Computed substitutions in a three-helix minibinder against a CPCC family cysteine-rich protein

The most distinctive feature of this site is a glutamate on an exposed strand, directly after a phenylalanine and a tryptophan: a negative charge beside a greasy, aromatic patch. It belongs to a CPCC family cysteine-rich protein from Chitinophaga, and the chain shown may be one domain of it.

Target sequence: MKTRIPREDAEELLARQRLAQLSAAERKAIATTIGLADESNITEELDAVHYLRSQLLAVTNEYIEQKLSQHQQQPIEIDGAPLLYEPCCCCGYRTISRREQLEICPVCFWEDDGSCEPERFSEENAMTLDEGMRNFKEWGVFDLKYKVNVTEEPEQYLRK

Starting binder, 93 residues: MREELRRRVKRLLEFLREAAERGLPLPDVYARIVAYLQRFFANQDVSEEEKEEARQLALEHVRLYRRYLRTGDEAARREVEEIERRLEEILER

Here is the predicted structure of the unmutated complex.
């Protein structure tokens, strides 16, 4: 028997599961950094959930269903769709919410400078797009020094 | 190299002002700040305490600049300028 839930509820459930898996120090670091100086009545927990949920907006239903089904030991089916982001010029995964807004792709770590011209040198990334693409194909990241910063699960995002 | 760092810091500060102007939710802004600052920290000898300070200052910049835009609070504007200088000190090393 499958449990059907709206996309927004699925995002929140997975965000809360991730929050529960963090250490007390990690949870405090998130909450201290993002929410507590504001005079709004936002609670520490709600700020942390909102932060973790924001990382899921473009993530596929299939990935979220998998993570939720594993944890809840029953099949989950999501009603709705992820937000459709733009493809990263370097890796092709749909990770960029808006072009040329300093966004950094979580799959390959390329900084979006608004151009997908292969031979153009990107000052922000200190190489041509072609070079970044070859590096991603070889290493899973556009530059090895950022290898620890990229997701180990790029399949969570749509591709082209 | 030092000129490139200054340019990148200037772009970060521009993003912080834009985030305040657009009224973006602070958790979403923080996610962007964390990702962008990681590019500085990968190339810099910055302590964990200074990394945390930079993240907190960047978020406080957005809060204070938003307050300035909403109310004209000149004290908030001056605090934003002090934050910008401290971020430059941390990130342009």
């Amino acid at each position: 028997m499958k449990t059907r839930i709206p996309r927004e509820d699925a995002e929140e459930l997975l965000a809360r599961q991730r929050l529960a898996q963090l250490s007390a120090a990690e949870r405090k670091a998130i909450a201290t950094t993002i929410g507590l100086a504001d005079e709004s009545n936002i609670t520490e927990e709600l700020d942390a959930v909102h932060y973790l949920r924001s990382q899921l907006l473009a993530v596929t239903n299939e990935y979220i269903e998998q993570k939720l089904s594993q944890h809840q030991q029953q099949p989950i089916e999501i009603d709705g769709a992820p937000l459709l982001y733009e493809p990263c010029c370097c890796c092709g995964y749909r990770t960029i919410s808006r072009r040329e807004q300093l966004e950094i792709c979580p799959v390959c770590f390329w900084e979006d400078d608004g151009s997908c011209e292969p031979e153009r040198f990107s000052e922000e990334n200190a190489m041509t797009l072609d070079e970044g693409m070859r590096n991603f194909k070889e290493w899973g990241v556009f530059d090895l020094k950022y290898k620890v910063n990229v997701t180990e699960e790029p399949e969570q995002y749509l591709r082209k | 190299m030092r000129e490139e760092l200054r340019r990148r810091v200037k772009r970060l500060l521009e993003f912080l002002r834009e985030a305040a102007e657009r009224g973006l939710p602070l958790p979403d802004v923080y996610a962007r700040i964390v990702a962008y600052l990681q590019r500085f920290f990968a190339n810099q000898d910055v302590s964990e305490e200074e990394k945390e300070e930079a993240r907190q200052l960047a978020l406080e910049h957005v809060r204070l600049y938003r307050r300035y835009l909403r109310t004209g609070d000149e004290a908030a504007r001056r605090e934003v300028e002090e934050i910008e200088r401290r971020l430059e000190e941390i990130l342009e090393r």

The glutamate is E111, next to F109 and W110. Strand residues L102, E103 and I104 lie nearby, acidic E123 and E124 sit in a loop, and a helical face offers T33, I34, H50 and Y51. Helix 2 of the binder crosses most of this surface, with helices 1 and 3 at its flanks. Structures and outcomes alike are computed, not measured: each effect comes from comparing a structure prediction model's interface scores for the mutant and its parent. Whether any of these designs binds in reality is unknown.

1. The first mutant carries R7Y/E18Q/L26K/Q38H. In the starting design, R7 forms a salt bridge with the target's E124. E18 grazes target Q101, L26 grazes D38, and Q38 grazes F109 and N149. R7Y/E18Q/L26K/Q38H vs. the parent sequence: predicted to be far weaker, so the parent stands. The model settles on no reliable placement, so new contacts cannot be read. Tyrosine has no positive charge to offer E124, which may contribute, but the swaps are not separated.

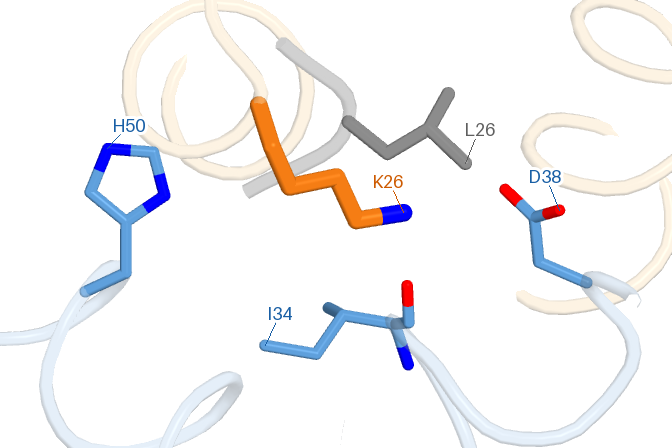
Close-up of L26K laid onto the earlier design's pose, with the old side chain gray, the new one orange and target residues I34, D38 and H50 blue. Dashes in these pictures mark polar contacts in a single prediction; the text follows the consensus of the predictions, so the two can differ.

2. The next mutant is R11W/L59W. R11, on helix 1, packs against target L102 and pairs with the acids E111 and E124. L59, on helix 3, packs against T33 and I34. Bottom line on R11W/L59W: much poorer binding, by prediction, and the parent sequence is kept. Again the pose is too uncertain to give contacts. One inference is that tryptophan is too bulky for the space L59 fills, though R11W changes at the same time.

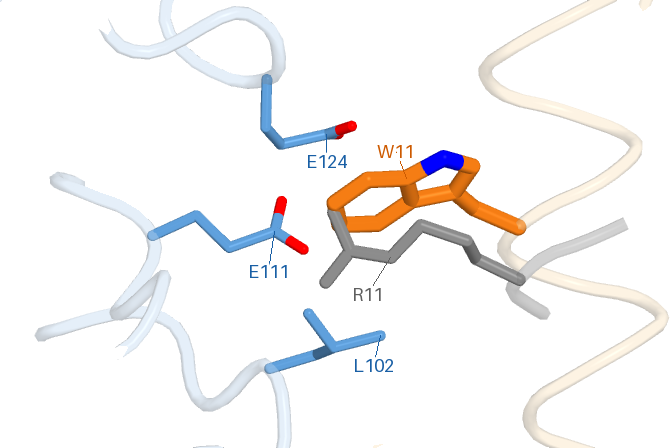
Close-up of R11W with target residues L102, E111 and E124.

3. This mutant combines E4D/R7Y/P27D/R55K. E4 only brushes target E123, R7 pairs with E124, and R55 has no steady partner. P27, at the start of helix 2, packs on I34, H50 and Y51. Against the target, E4D/R7Y/P27D/R55K makes for a worse binder, by prediction, and is not carried forward. No dependable contacts emerge. A likely cost is aspartate's negative charge where proline had made apolar contact, but the other swaps may share the blame.

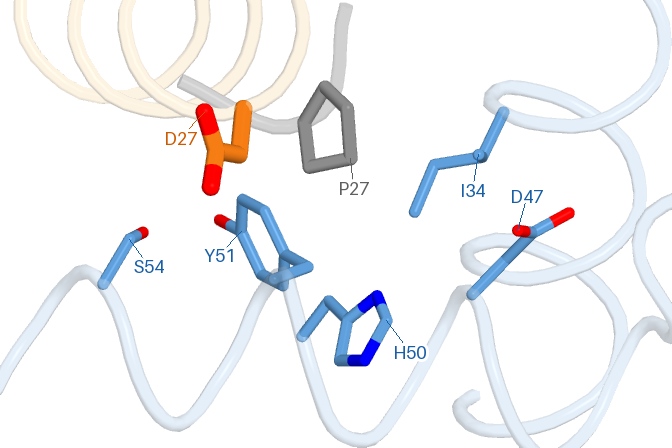
Close-up of P27D with target residues I34, D47, H50, Y51 and S54.

4. Here the mutant is D28Q/R39Q. D28 lightly touches target H50 and S54. R39, in the middle of helix 2, packs on I104, F109 and Y146, pairs with E111, and hydrogen-bonds to N125 and to the backbone of F109 and E124. Binding with D28Q/R39Q is predicted to worsen greatly, so the parent remains. The interface is not confidently placed. Neutral glutamine cannot keep the salt bridge to E111, but whether that loss drives the result is open.

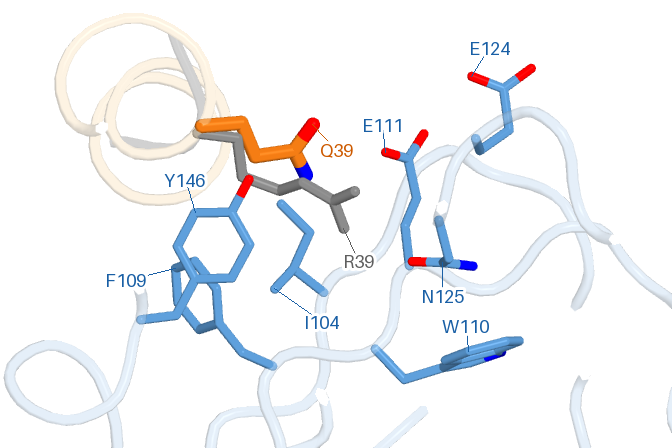
Close-up of R39Q laid onto the earlier design's pose, with target residues I104, F109, W110, E111, E124, N125 and Y146.

5. The next mutant brings P27N/R32Q/Y36K. P27 packs on target I34, H50 and Y51. R32 pairs with E103 and hydrogen-bonds to the backbone of Q101. Y36 packs on L102, I104 and E111. P27N/R32Q/Y36K vs. the parent sequence: predicted to be stronger, and this mutant becomes the parent. K36 now pairs with E111, hydrogen-bonds to the backbone of L102 and still packs on I104. Q32 stays on E103 and reaches the backbone of I104, while N27 makes only light contact. Lysine's charge opposite E111 is a plausible gain, though the three swaps arrive together and R7 loses its salt bridge to E124.

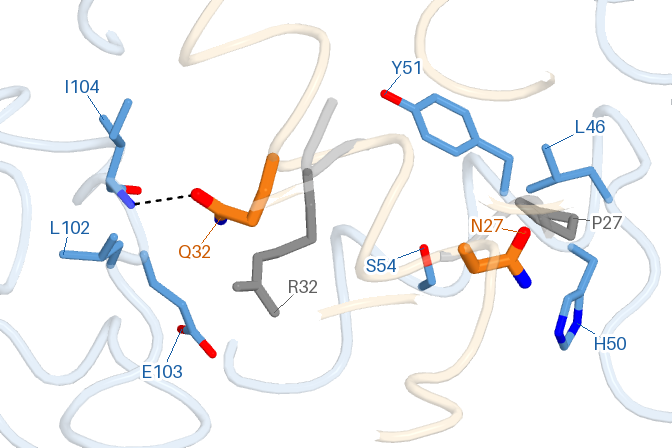
Close-up of P27N and R32Q with target residues L46, H50, Y51, S54, L102, E103 and I104.

6. This mutant carries N27E/K36N/R39Q/E60D. N27 lightly touches target H50, Y51 and S54. K36 and R39 both pair with E111, and R39 also packs on I104, F109, F142 and Y146. E60 has no steady contact. Bottom line on N27E/K36N/R39Q/E60D: far poorer binding, by prediction, and the parent sequence stays. No trustworthy pose is available. Two positive charges near E111 are gone and a negative one appears at 27, which may explain the drop without saying which swap matters most.

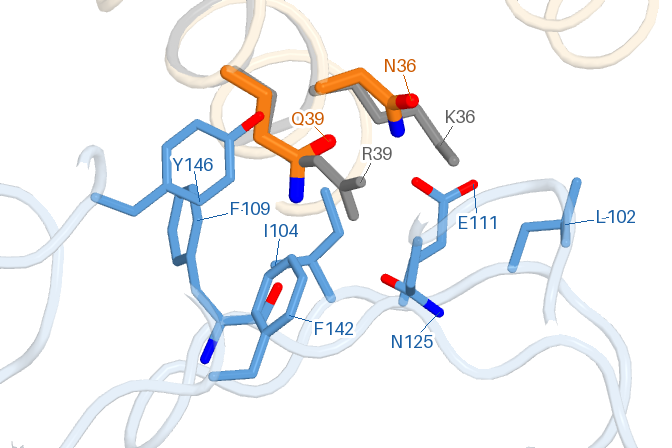
Close-up of R39Q and K36N laid onto the earlier design's pose, with target residues L102, I104, F109, E111, N125, F142 and Y146.

7. The mutant is now I33T/L59G. I33 has no steady target contact, and L59 packs on target T33. Against the target, I33T/L59G makes for a far better binder, by prediction, and is carried forward. T33 of the binder still touches nothing steadily, and G59 only grazes target T32 and T33. Elsewhere, P25 settles on R98, L26 on I34 and N27 on S54. Removing bulk at 59 may let the neighboring surfaces fit more closely, but I33T is not tested apart from it.

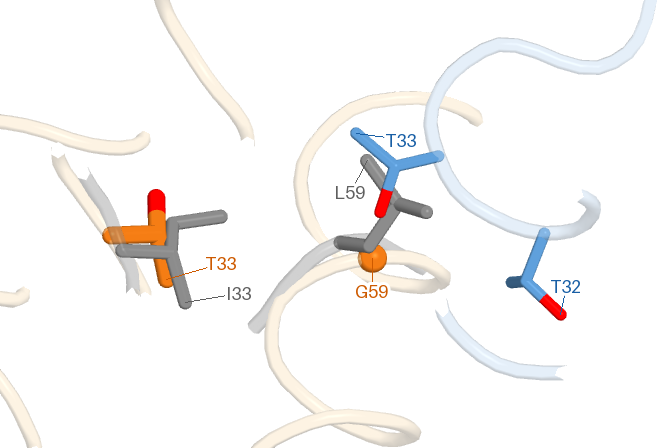
Close-up of L59G and I33T, the old binder laid onto the new pose, with target residues T32 and T33.

8. Next comes Q32R/K36F. Q32 packs on target E103 and hydrogen-bonds to the backbone of I104. K36 pairs with E111, hydrogen-bonds to the backbone of L102 and packs on I104. Binding with Q32R/K36F is predicted to worsen greatly, and the parent sequence is retained. R32 gains a salt bridge with E103, and R8 picks up E111 and E124, yet F36 packs only on L102. Phenylalanine has neither charge nor hydrogen-bonding groups in its side chain, so losing lysine's polar contacts is a likely cost.

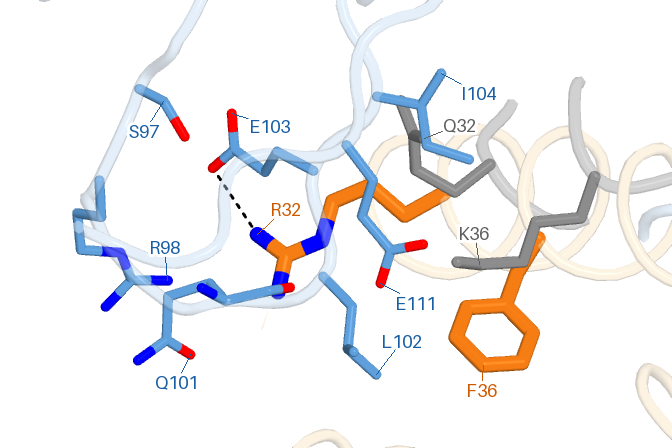
Close-up of Q32R and K36F with target residues S97, R98, Q101, L102, E103, I104 and E111.

9. This mutant is Y30F/K36H. Y30 packs on target A29, I30, T33 and Y51, while K36 makes its salt bridge to E111 and its hydrogen bond to the backbone of L102. Y30F/K36H vs. the parent sequence: predicted to be weaker, so it is set aside. F30 still packs on T33, I34 and Y51. H36 keeps the hydrogen bond and packs on L102, I104 and E111, but the salt bridge is gone. Histidine is usually less charged than lysine, which may be the cost; Y30F is not isolated.

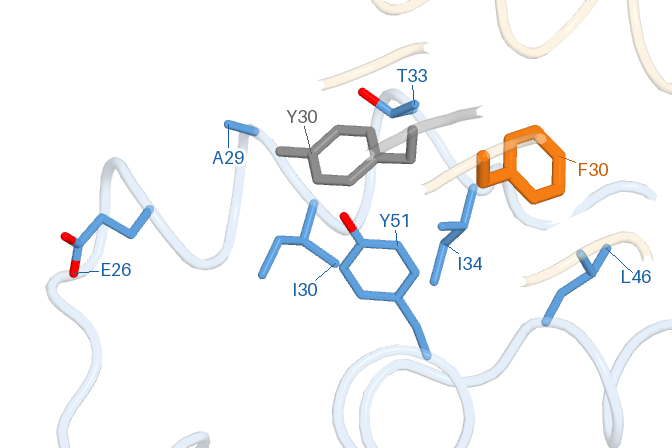
Close-up of Y30F with target residues E26, A29, I30, T33, I34, L46 and Y51.

10. The mutant here is R2K/Q56R. R2 has no steady contact. Q56, on helix 3, packs on target K28 and T32 and hydrogen-bonds to T32. Bottom line on R2K/Q56R: improved binding, by prediction, and the mutant becomes the parent. K2 remains free of the target, and R56 keeps only its packing on T32. L24 now reaches R98, Y30 reaches I34 and V34 reaches T33, while L26 and N27 lose contacts. The direct contacts do not explain the gain.

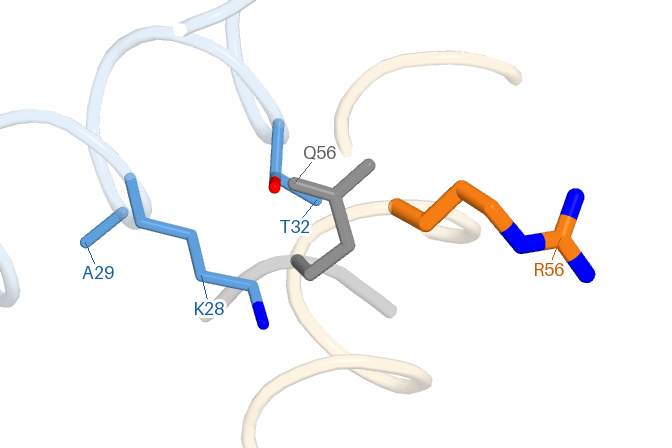
Close-up of Q56R with target residues K28, A29 and T32.

11. This mutant combines R8F/R22M/A35P/K36R. R8 hydrogen-bonds to the backbone of target E124, R22 to Q101. A35 packs on I104 and F109, and K36 pairs with E111. Against the target, R8F/R22M/A35P/K36R makes for a far worse binder, by prediction, and is dropped. R36 preserves the salt bridge and the hydrogen bond to the backbone of L102, and P35 keeps its packing. F8 merely grazes E124 and Y146, and M22 packs on Q101. Proline commonly disrupts helices, so A35P is a plausible culprit, though unproven among four swaps.

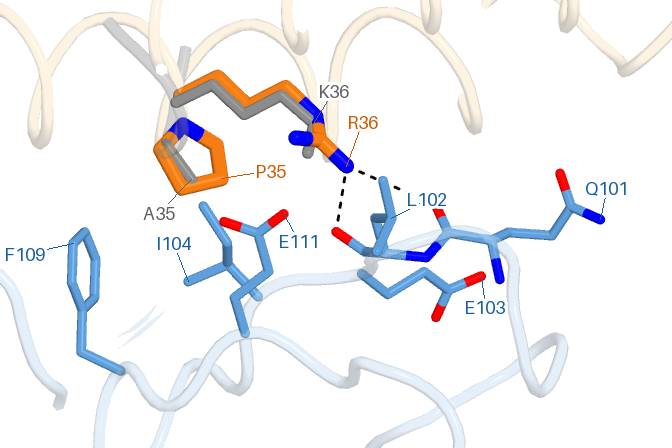
Close-up of K36R and A35P with target residues Q101, L102, E103, I104, F109 and E111.

12. Next is Q38R/E52Y. Q38 lightly touches target F109 and N149. E52, on helix 3, packs on K28 and forms a salt bridge with it. Binding with Q38R/E52Y is predicted to hold about level, and the parent sequence is kept. R38 touches the same residues as lightly as before, while Y52 packs on K28 and T32. Added aromatic packing may offset the lost charge pair.

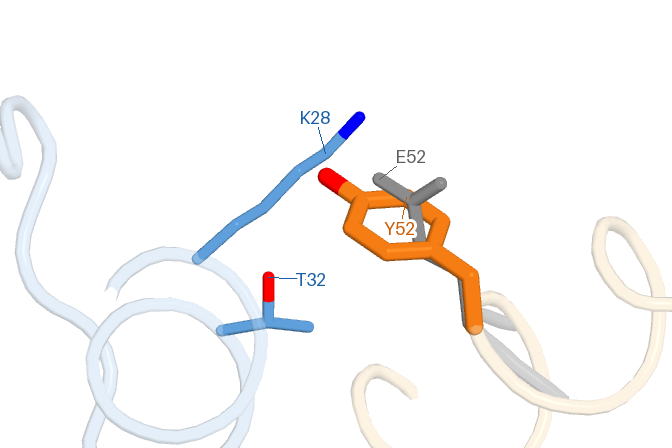
Close-up of E52Y with target residues K28 and T32.

13. The mutant carries F15W/Y30F/A31T/A35F. F15 grazes target Q101, Y30 packs on T33, I34 and Y51, A31 grazes Y51 and Q55, and A35 packs on I104 and F109. F15W/Y30F/A31T/A35F vs. the parent sequence: predicted to be stronger, and it becomes the parent. W15 packs on L102 and hydrogen-bonds to the backbone of Q101. F30 keeps its partners, T31 hydrogen-bonds to Q55, and F35 extends onto P106. Greater apolar surface near the strand is a reasonable explanation, but credit cannot be divided among the four swaps.

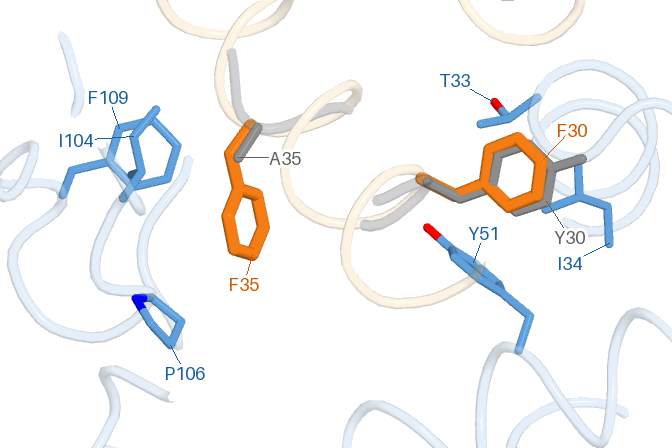
Close-up of Y30F and A35F with target residues T33, I34, Y51, I104, P106 and F109.

14. This mutant is N27I/F35A. N27 packs on target Y51 and S54, and F35 on I104, P106 and F109. Bottom line on N27I/F35A: poorer binding, by prediction, and the parent stays. I27 adds contact with L46, but A35 retains only I104. Alanine's smaller apolar surface probably costs something here, although N27I may also contribute.

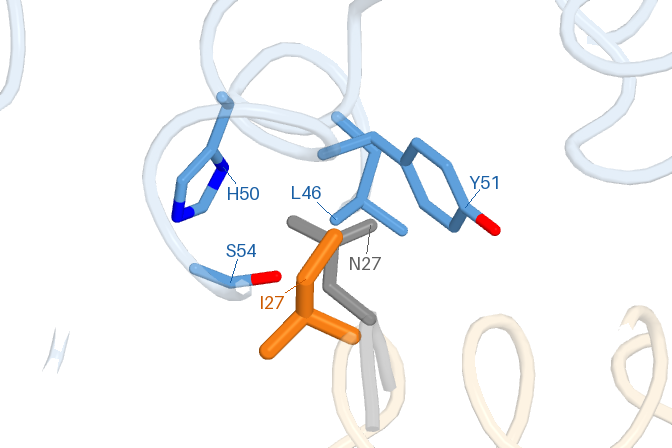
Close-up of N27I with target residues L46, H50, Y51 and S54.

15. The mutant is R11G/L24Q. R11 forms a salt bridge with target E124, and L24, in the loop before helix 2, packs on R98. Against the target, R11G/L24Q makes for a roughly unchanged binder, by prediction, and the parent sequence is retained. G11 touches nothing steadily, and Q24 only skims Q101 and E103. These two edge contacts may therefore add little in this parent, unless opposing effects cancel.

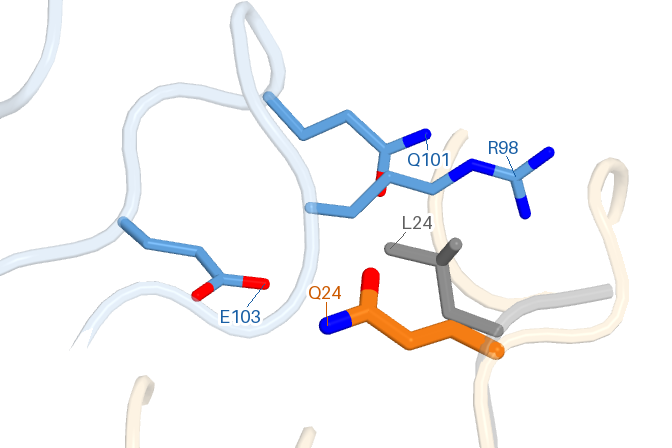
Close-up of L24Q with target residues R98, Q101 and E103.

16. This mutant has R11K/R39V/N43I. R11 pairs with target E124. R39 pairs with E111, packs on I104, F109, F142 and Y146, and hydrogen-bonds to N125 and to the backbone of F109 and E124. N43 packs on and hydrogen-bonds to K145. Binding with R11K/R39V/N43I is predicted to hold about level, so the parent is unchanged. K11 keeps the salt bridge, V39 packs only on F109 and Y146, and I43 packs on K145. The contacts do not explain why losing R39's polar network costs so little.

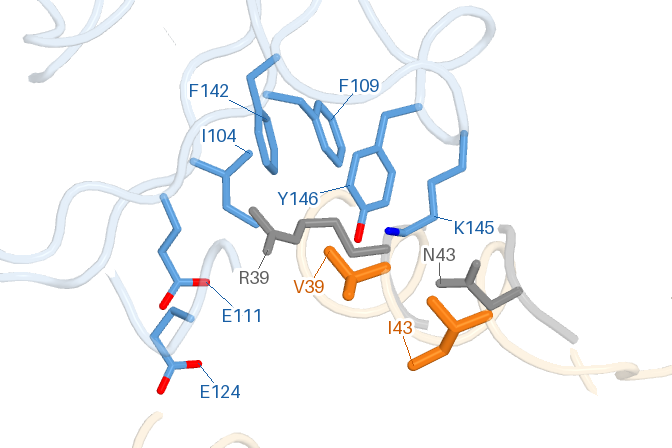
Close-up of R39V and N43I with target residues I104, F109, E111, E124, F142, K145 and Y146.

The overall best is the F15W/Y30F/A31T/A35F mutant, which also contains every swap carried forward before it. It is predicted to be a far better binder than the starting design.

Final sequence: MKEELRRRVKRLLEWLREAAERGLPLNDVFTQTVFKLQRFFANQDVSEEEKEEARRLAGEHVRLYRRYLRTGDEAARREVEEIERRLEEILER

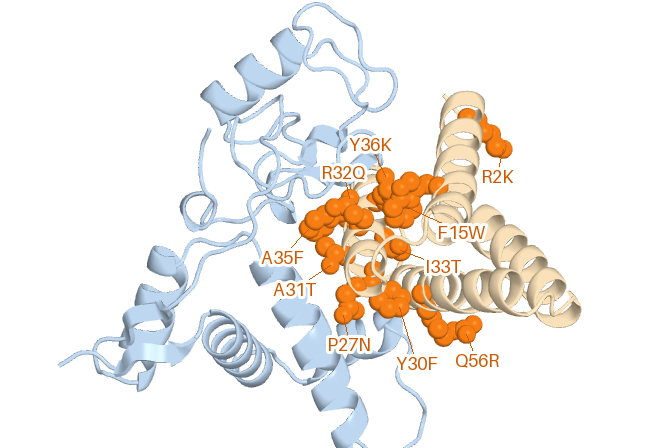
The whole final complex, target pale blue and binder pale orange, with the side chains that differ from the start shown as orange spheres.

What this target wants, according to these predictions, is a helix 2 that pairs apolar contact with well-placed positive charge. Position 36 sits over E111 and the backbone of L102, and lysine is the favored residue there. Mutants with asparagine, phenylalanine, histidine or arginine at 36 all fare worse, but always alongside other swaps. Position 35 favors a large apolar side chain against I104, P106 and F109; alanine and proline appear in weaker mutants. Position 30 suits an aromatic ring against T33, I34 and Y51, and phenylalanine is compatible with the best design. At 15, tryptophan can cover L102 and reach the backbone of Q101.

Position 27, near Y51 and S54, favors neutral, polar asparagine, while acidic residues and isoleucine occur only in weaker mutants. Position 59 favors little bulk: glycine accompanies a large gain, tryptophan a large loss. Position 39 calls for more caution. Arginine makes the richest contacts, and glutamine appears in two much weaker mutants, yet valine is tolerated in one combination. Positions 11, 24 and 52 also tolerate some changes. The predictions therefore favor keeping K36 opposite E111 and apolar bulk at 35, and avoiding acidic residues at 27, bulk at 59 and proline within helix 2 at 35. Since most swaps were tested together, these remain preferences to test singly, not settled rules.